A minibinder against the immunity MXAN-0049 domain protein

A loop tryptophan with charged neighbours was the most distinctive residue of this site on the immunity MXAN-0049 protein domain-containing protein from Cystobacterineae. The site consisted mostly of loops and mixed aromatic side chains with acidic and basic ones. The binder was a 65-residue miniprotein that presented a helix, three strands and their loops. All structures and binding outcomes described here were computed predictions, and none was measured experimentally.

Target sequence: MMAKKYFQLADNVSIPGRWELGHPGDARGHEVDDPWMFREGHPVEVSQRFTVPIEEPGKALDFSLAGFSTPVVSASVANIFLEMAPKDVQLLPVDIHGPLDPYFILVATRLIRCIDDAASEEVLHWRPEDGRPEKVGQYRDVYGMRVDLAQVGNAQVFRTWGWSIALIVSEDIKQALERAKATGVKFTPV

Starting binder sequence: MIIELPRKEAHELAKKGFEEEGINTNIDFRYKVSYVQDGKEYTARVLRDARNDYYDVRGIYVKEV

The predicted pose of the binder on its target:
């Protein structure tokens, strides 16, 4: 029986001439008060339409990490996530000045405690003496992350508890994005 | 040429660039930083996440100088 495989999804920064997206903003274009809200592994309560500026013009991509590592996806990629993982994601329309096609902020709505400290190359935890008692037990940094498959279960898309900058997708999602030739993705086994 | 480095190595190179430029890392920011070492120029795009004491390093570009 083969073990299920998972990958961290991030942006491919090696693409020549790619656009670079800035920080998420409110409907008026001001940076949102809590720009980390899109990557916390929970649904986002929406009170307004979000914006994302183009910081450097260039080739529009199907997947980009905007400011604060906020995943921004084309409509075609959004549809793949909605079809394959409707219970794991929230897609928020986002205004980007320039392209005519619709774009979405991809929010993973599951948060799973699954980082395998022993199998990971190196982990650093928040300690009480660091002055952040609310973070103790969470990760200050993670290198070469590996996940404990027993904890992941049947999830297709999620954030890792204590280190929510990591966006994790199943191998099935990775393969669907590759078959669609989605631009801008980079996958790292975890 | 764009070379993607392992995150730990990229993180240390970005910190060197910040130190050389005297950047205040106690606030959130996004920009490019570069420095020269051993005849090569390294350029990184970096977001500082001061809330989590973290550097989100995007893309280390290396060219000969």
């Amino acid at each position: 029986m083969m073990a299920k495989k998972y990958f961290q999804l991030a942006d491919n920064v090696s693409i020549p001439g790619r656009w670079e997206l800035g920080h998420p903003g409110d409907a008026r274009g001001h940076e949102v008060d809590d720009p980390w809200m899109f990557r916390e592994g929970h649904p986002v309560e929406v009170s307004q339409r979000f914006t994302v500026p183009i910081e450097e013009p260039g080739k529009a991509l199907d997947f980009s990490l905007a400011g604060f590592s906020t995943p921004v996806v084309s409509a075609s990629v959004a549809n793949i996530f909605l079809e394959m993982a409707p219970k794991d994601v929230q897609l928020l329309p986002v205004d980007i000045h320039g392209p005519l096609d619709p774009y979405f902020i991809l929010v993973a709505t599951r948060l799973i405690r699954c980082i395998d400290d022993a199998a990971s190359e190196e982990v650093l935890h928040w300690r009480p003496e660091d002055g952040r008692p609310e973070k103790v037990g969470q990760y200050r940094d993670v290198y070469g992350m590996r996940v404990d498959l027993a904890q992941v279960g049947n999830a297709q898309v999620f954030r890792t508890w204590g280190w929510s900058i990591a966006l994790i997708v199943s191998e099935d999602i990775k393969q669907a994005l590759e078959r669609a030739k989605a631009t801008g993705v980079k996958f790292t086994p975890v | 040429m764009i070379i993607e480095l392992p995150r730990k190595e990229a993180h240390e190179l970005a910190k060197k660039g910040f130190e050389e430029e005297g950047i205040n890392t106690n606030i959130d920011f996004r920009y490019k930083v570069s420095y020269v070492q051993d005849g090569k120029e390294y350029t990184a795009r970096v977001l500082r996440d001061a809330r989590n004491d973290y550097y989100d390093v995007r893309g280390i570009y290396v060219k000969e100088v």

Each mutant was made from, and compared with, the baseline, meaning the best-ranked design up to that point.

Mutant 1. Alanine went in place of the binder's Asp56, a third-strand residue that only grazed target Ser69. The mutant ranked worse, and the starting design remained the baseline. It could not be placed on the target with confidence, and so faint an original contact did not explain the loss.

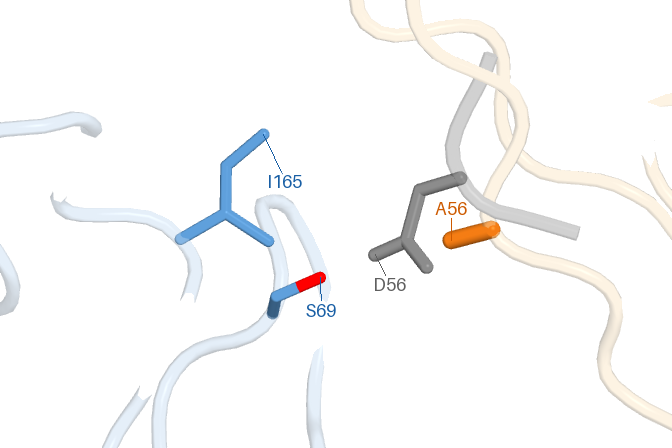
Alanine (orange) in place of binder Asp56 (gray), with target Ser69 and Ile165 in blue. Each close-up shows one of several predicted models, with close polar atoms joined by dashes; the text goes by what most predictions agree on, which may be fewer bonds.

Mutant 2. This mutant had aspartate in place of Glu4, histidine in place of Arg51 and tryptophan in place of Asp53. Glu4, in a binder loop, had formed a salt bridge with target Lys186. Arg51, in the loop between the second and third strands, had paired with target Asp34 and Glu40, rested on Trp36 and made a backbone hydrogen bond to Arg132. Third-strand Asp53 had lain against target Trp126 and paired with Arg140. Predicted affinity was lower, and the changes were dropped. No reliable binding geometry emerged. Lost charge pairs were a plausible cause, though no single change could be blamed.

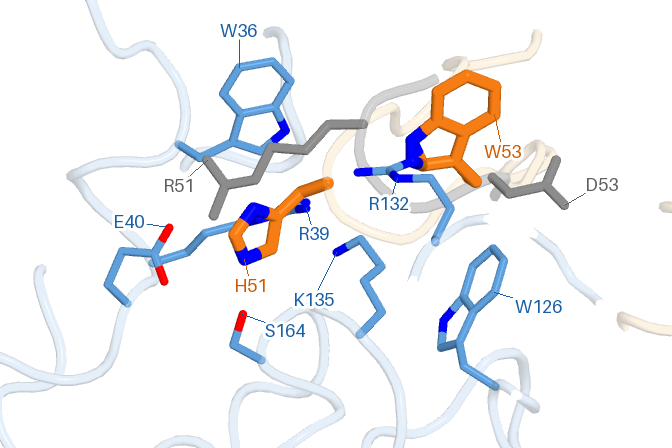
Histidine in place of Arg51 and tryptophan in place of Asp53, with target Trp36, Glu40, Trp126 and Arg132.

Mutant 3. Threonine was put in place of His11, which sat on the binder's helix in light contact with target Asp141 and Tyr143. The ranking was essentially unchanged, so the baseline kept histidine. Thr11 brushed only Tyr143. Elsewhere, binder Tyr61 gained contact with target Val13, while binder Arg58 settled against Asp11 and lost its hydrogen bond to the Leu65 backbone. The histidine ring appeared to contribute little.

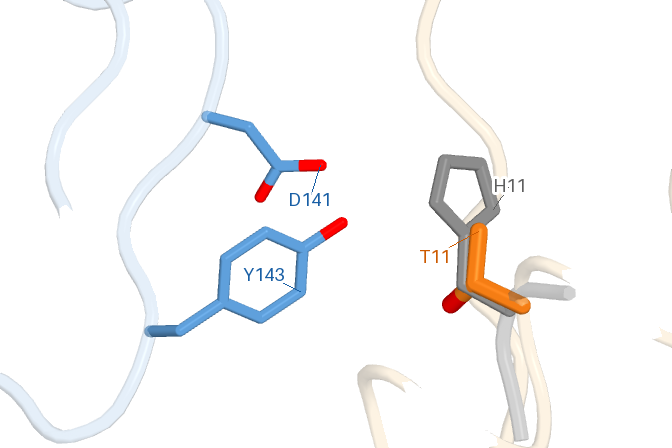
Threonine in place of His11, beside target Asp141 and Tyr143.

Mutant 4. The change was threonine in place of Asn52, a binder loop residue that had hydrogen-bonded to target Lys135. It underperformed in silico and was not kept. The modelled complex was too uncertain to yield contacts. Threonine branches close to the backbone, so it may have suited the turn poorly or failed to reach the lysine.

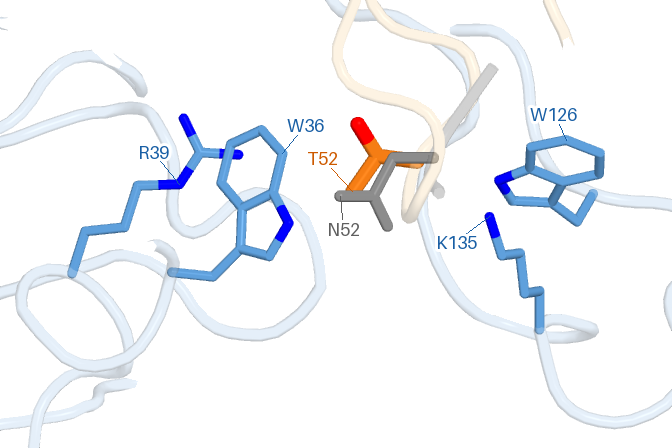
Threonine in place of Asn52, with target Trp36, Arg39, Trp126 and Lys135.

Mutant 5. Aspartate went in place of Asn52, the same loop partner of target Lys135. This change was expected to enhance affinity, and it entered the baseline. Asp52 formed salt bridges with both Lys135 and Arg39 of the target. Next to it, binder Arg51 lost its pairing with Asp34 and lay near the like-charged Arg39. Aspartate keeps roughly the shape of asparagine while adding a negative charge, which probably suited this basic patch well enough to outweigh those costs.

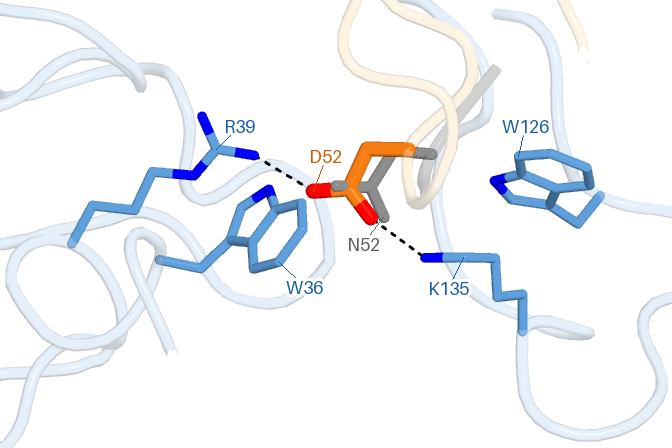
Aspartate in place of Asn52, with target Trp36, Arg39, Trp126 and Lys135.

Mutant 6. Proline was put in place of Leu47, which lay on the binder's second strand against target His23, Gly67 and Phe68. The mutant ranked far worse and was set aside. No dependable arrangement of the complex was found. Proline lacks the amide hydrogen used in strand pairing and restricts the backbone, so it likely disturbed the sheet as well as removing a hydrophobic contact.

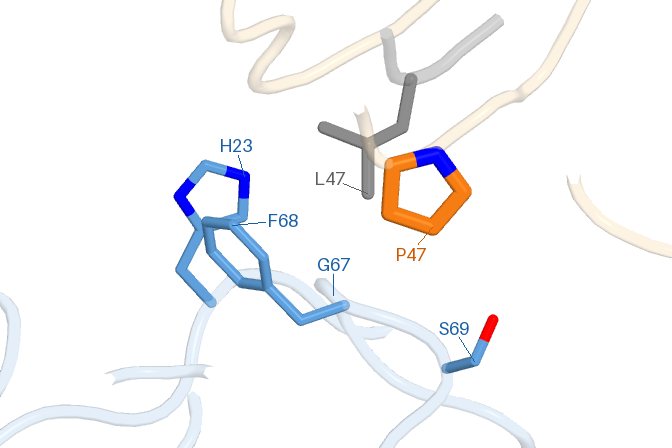
Proline in place of Leu47, with target His23, Gly67 and Phe68.

Mutant 7. Histidine in place of Arg7 came with threonine in place of Asp52 and proline in place of Asp56. From the binder's helix, Arg7 had paired with target Asp141, hydrogen-bonded to the Val142 backbone and leaned on Tyr143. Loop residue Asp52 had bridged target Arg39 and Lys135, and third-strand Asp56 had skimmed Phe68 and Ser69. Predicted affinity was much lower, and the baseline stood. The binder's position could not be resolved. Lost salt bridges and a proline within a strand were both plausible causes, but their effects could not be separated.

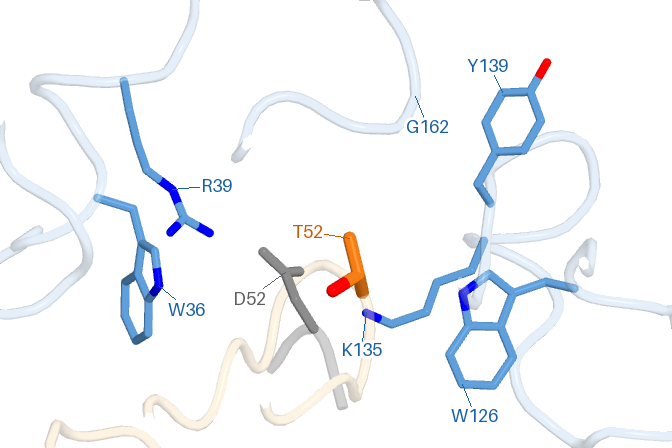
Threonine in place of Asp52, with target Trp36, Arg39, Trp126 and Lys135.

Mutant 8. Serine went in place of Tyr54, whose ring extended from the binder's third strand onto target Trp163 and Ile165. The mutant underperformed by a wide margin in silico, so tyrosine stayed. The prediction offered no trustworthy contacts. Serine retains a hydroxyl but has no ring, which suggested that this hydrophobic patch needed a large nonpolar surface to cover it.

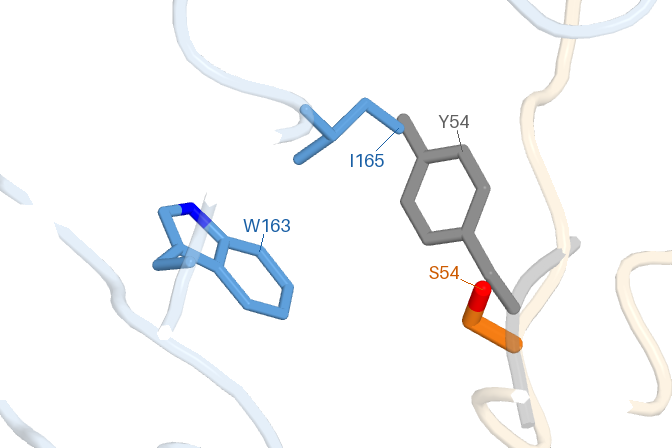
Serine in place of Tyr54, with target Trp163 and Ile165.

Mutant 9. The binder's third strand received glutamate in place of Asp53, arginine in place of Tyr54 and lysine in place of Arg58. Asp53 had engaged target Trp126 and Arg140, and Tyr54 had covered Trp163 and Ile165. Arg58 had paired with target Asp11, made a backbone hydrogen bond to Arg18 and bonded to the backbone of Leu65. The combination was expected to reduce affinity sharply and was discarded. Glu53 kept the old partners and added a salt bridge to target Arg132, but Arg54 lost Ile165 and Lys58 lost Leu65. Binder Arg45 and Asp49 also stopped resting against target Glu56 and Phe68, respectively. Putting a charge on the hydrophobic patch may have been costly, in line with mutant 8, although that change was not isolated.

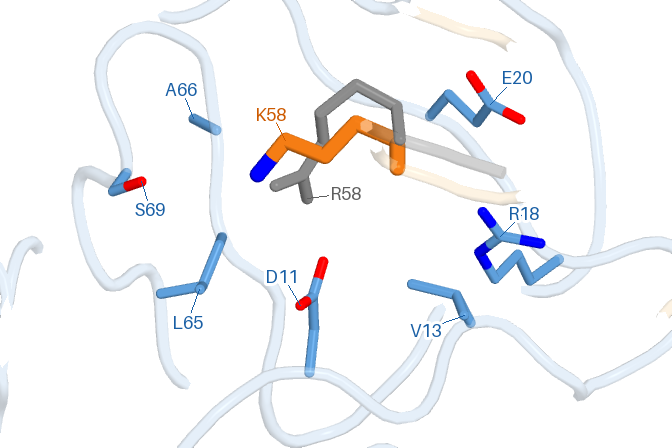
Lysine in place of Arg58, with target Asp11, Arg18 and Leu65.

Mutant 10. Lysine was put in place of Arg51. In the baseline, this binder loop residue lay on target Trp36, paired with Glu40 and made a backbone hydrogen bond to Arg132, close to the positive charges of Arg39 and Lys135. The mutant ranked far worse, and arginine was retained. No credible placement was obtained. Charge alone was apparently insufficient, perhaps because arginine's flat guanidinium group can lie against a tryptophan ring while bonding to a carboxylate, which lysine does less well.

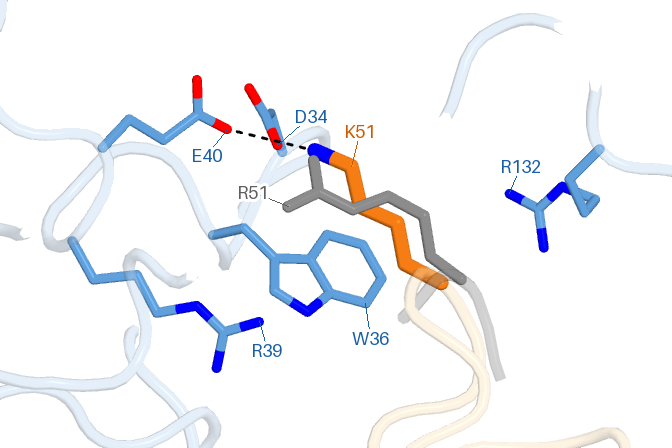
Lysine in place of Arg51, with target Trp36, Arg39, Glu40 and Arg132.

Mutant 11. Glycine went in place of Phe29, a residue on the binder's first strand with no consistent target contact. Predicted affinity was much higher, and this mutant became the baseline. Gly29 only brushed target His23. Farther away, binder His11 gained hydrogen bonds to target Asp141 and Tyr143, binder Glu4 traded contact with Val13 for a hydrogen bond to Ser14, and binder Tyr61 lost its bond to Glu20. Removing the bulky ring may have let the binder seat differently, but the contacts did not clearly explain so large a gain.

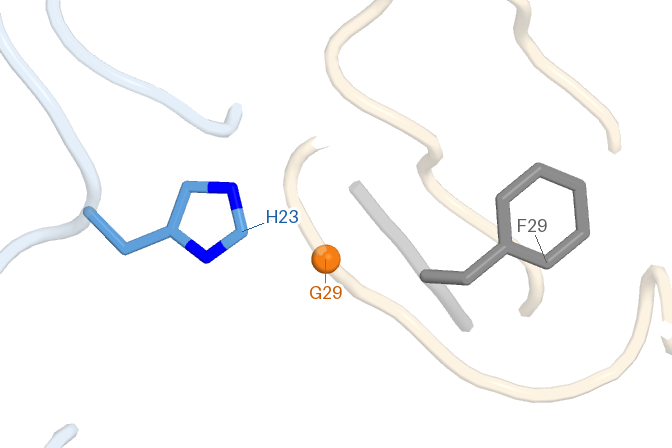
Glycine in place of Phe29, with target His23.

Mutant 12. This mutant carried isoleucine in place of Arg48 and asparagine in place of Asp49 on the binder's second strand, with tyrosine in place of Asp53 on the third. Arg48 had grazed target Phe68. Asp49 had hydrogen-bonded to target Trp36, nestled against it and Phe68, and paired with Arg39, while Asp53 had engaged Trp126 and Arg140. The set greatly underperformed in silico and was not carried forward. The binder shifted on the target, leaving Ile48 without a steady partner. Asn49 kept Phe68 and bonded to target His23 but lost Trp36 and Arg39. Tyr53 lay against target Trp126 and Arg132, hydrogen-bonding to the latter, and binder Arg30 switched its salt bridge from Glu55 to Glu20. The new contacts probably could not make up for the lost pairings with the target's arginines.

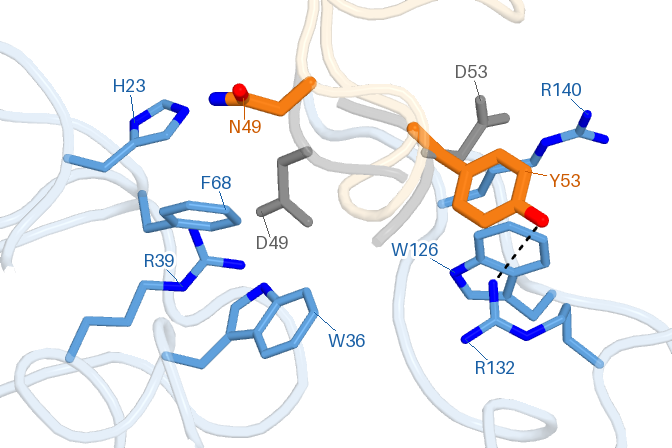
Asparagine in place of Asp49 and tyrosine in place of Asp53, with target His23, Trp36, Arg39, Trp126, Arg132 and Arg140.

Mutant 13. Glutamine in place of Ile2 came with threonine in place of His11 and lysine in place of Arg45. Ile2, in the binder's opening loop, had no lasting contact, while helical His11 had hydrogen-bonded to target Asp141 and Tyr143. Second-strand Arg45 had paired with target Glu20 near the like-charged Arg18. The mutant ranked better, and all three changes joined the baseline. Gln2 hydrogen-bonded to the backbone of target Val13, and Thr11 met Asp141 and Tyr143 only lightly. Lys45 paired with target Glu20 and Glu56 and no longer lay close to Arg18. The added hydrogen bond and better charge matching were plausible contributors, though neither was tested alone.

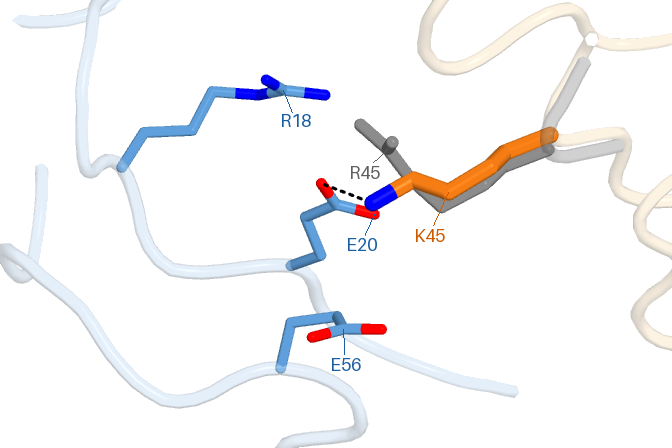
Lysine in place of Arg45, with target Arg18, Glu20 and Glu56.

Mutant 14. The binder received isoleucine in place of Lys8, leucine in place of Asp49 and isoleucine in place of Asp53. On the helix, Lys8 had paired with target Glu122 and rested on Tyr143. On the strands, Asp49 had engaged target Trp36, Arg39 and Phe68, and Asp53 had engaged Trp126 and Arg140. Together the changes were expected to reduce affinity greatly, so the baseline was unaltered. No well-defined complex was predicted. Each change removed a salt-bridging group, suggesting that hydrophobic bulk could not replace this set of charges even beside aromatic target residues.

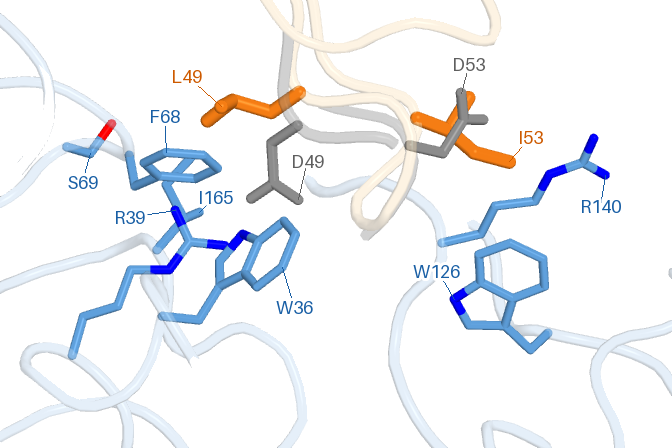
Leucine in place of Asp49 and isoleucine in place of Asp53, with target Trp36, Arg39, Phe68, Trp126 and Arg140.

Mutant 15. Tyrosine went in place of Leu47, which by then made only slight contact with target His23 and Gly67 from the binder's second strand. Predicted affinity was about the same, and leucine stayed. Tyr47 sat more fully against target Gly67 and Phe68, and binder Asp56 gained a hydrogen bond to Ser69. The position seemed to have room for a ring without benefiting from it, consistent with proline's effect having come through the backbone.

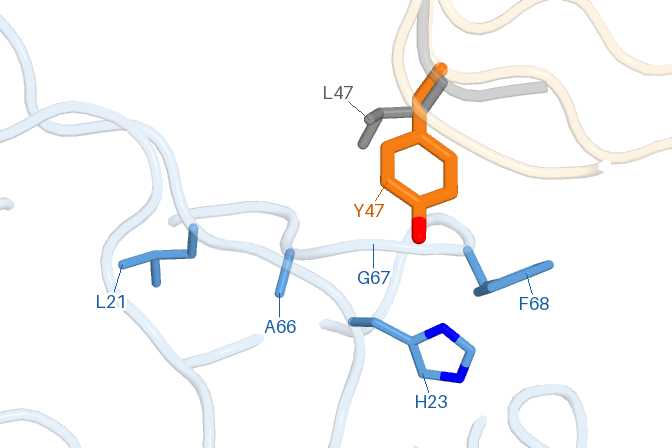
Tyrosine in place of Leu47, with target His23, Gly67 and Phe68.

Mutant 13 was the best design overall and ranked far better than the start, from which it differed by Gln2, Thr11, Gly29, Lys45 and Asp52. Its interface was predicted with confidence.

Final binder sequence: MQIELPRKEATELAKKGFEEEGINTNIDGRYKVSYVQDGKEYTAKVLRDARDDYYDVRGIYVKEV

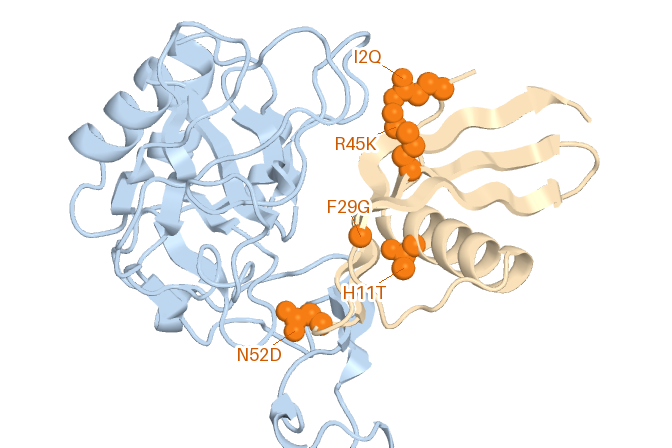
The whole final complex, with the target in pale blue, the binder in pale orange and the side chains that differ from the start as orange spheres.

The predictions favored a binder whose residues 49 to 54 closely matched the target's charges and rings. Aspartates at 49, 52 and 53 met target Arg39, Lys135 and Arg140, although only position 52 was tested alone. Position 51 favored arginine over lysine against target Trp36 and Glu40, and position 54 favored an aromatic ring over Trp163 and Ile165. Around this core, the best design's basic residues met the target's acids: Arg7 with Asp141, Lys8 with Glu122, Arg30 and Lys45 with Glu20 and Glu56, and Arg58 with Asp11. Glycine was strongly preferred to phenylalanine at binder position 29, while position 11 accepted histidine or threonine and position 47 accepted leucine or tyrosine. The predictions argued against proline in the strands, threonine at 52, serine at 54, alanine at 56, and combined changes that stripped the interface of its charge pairs.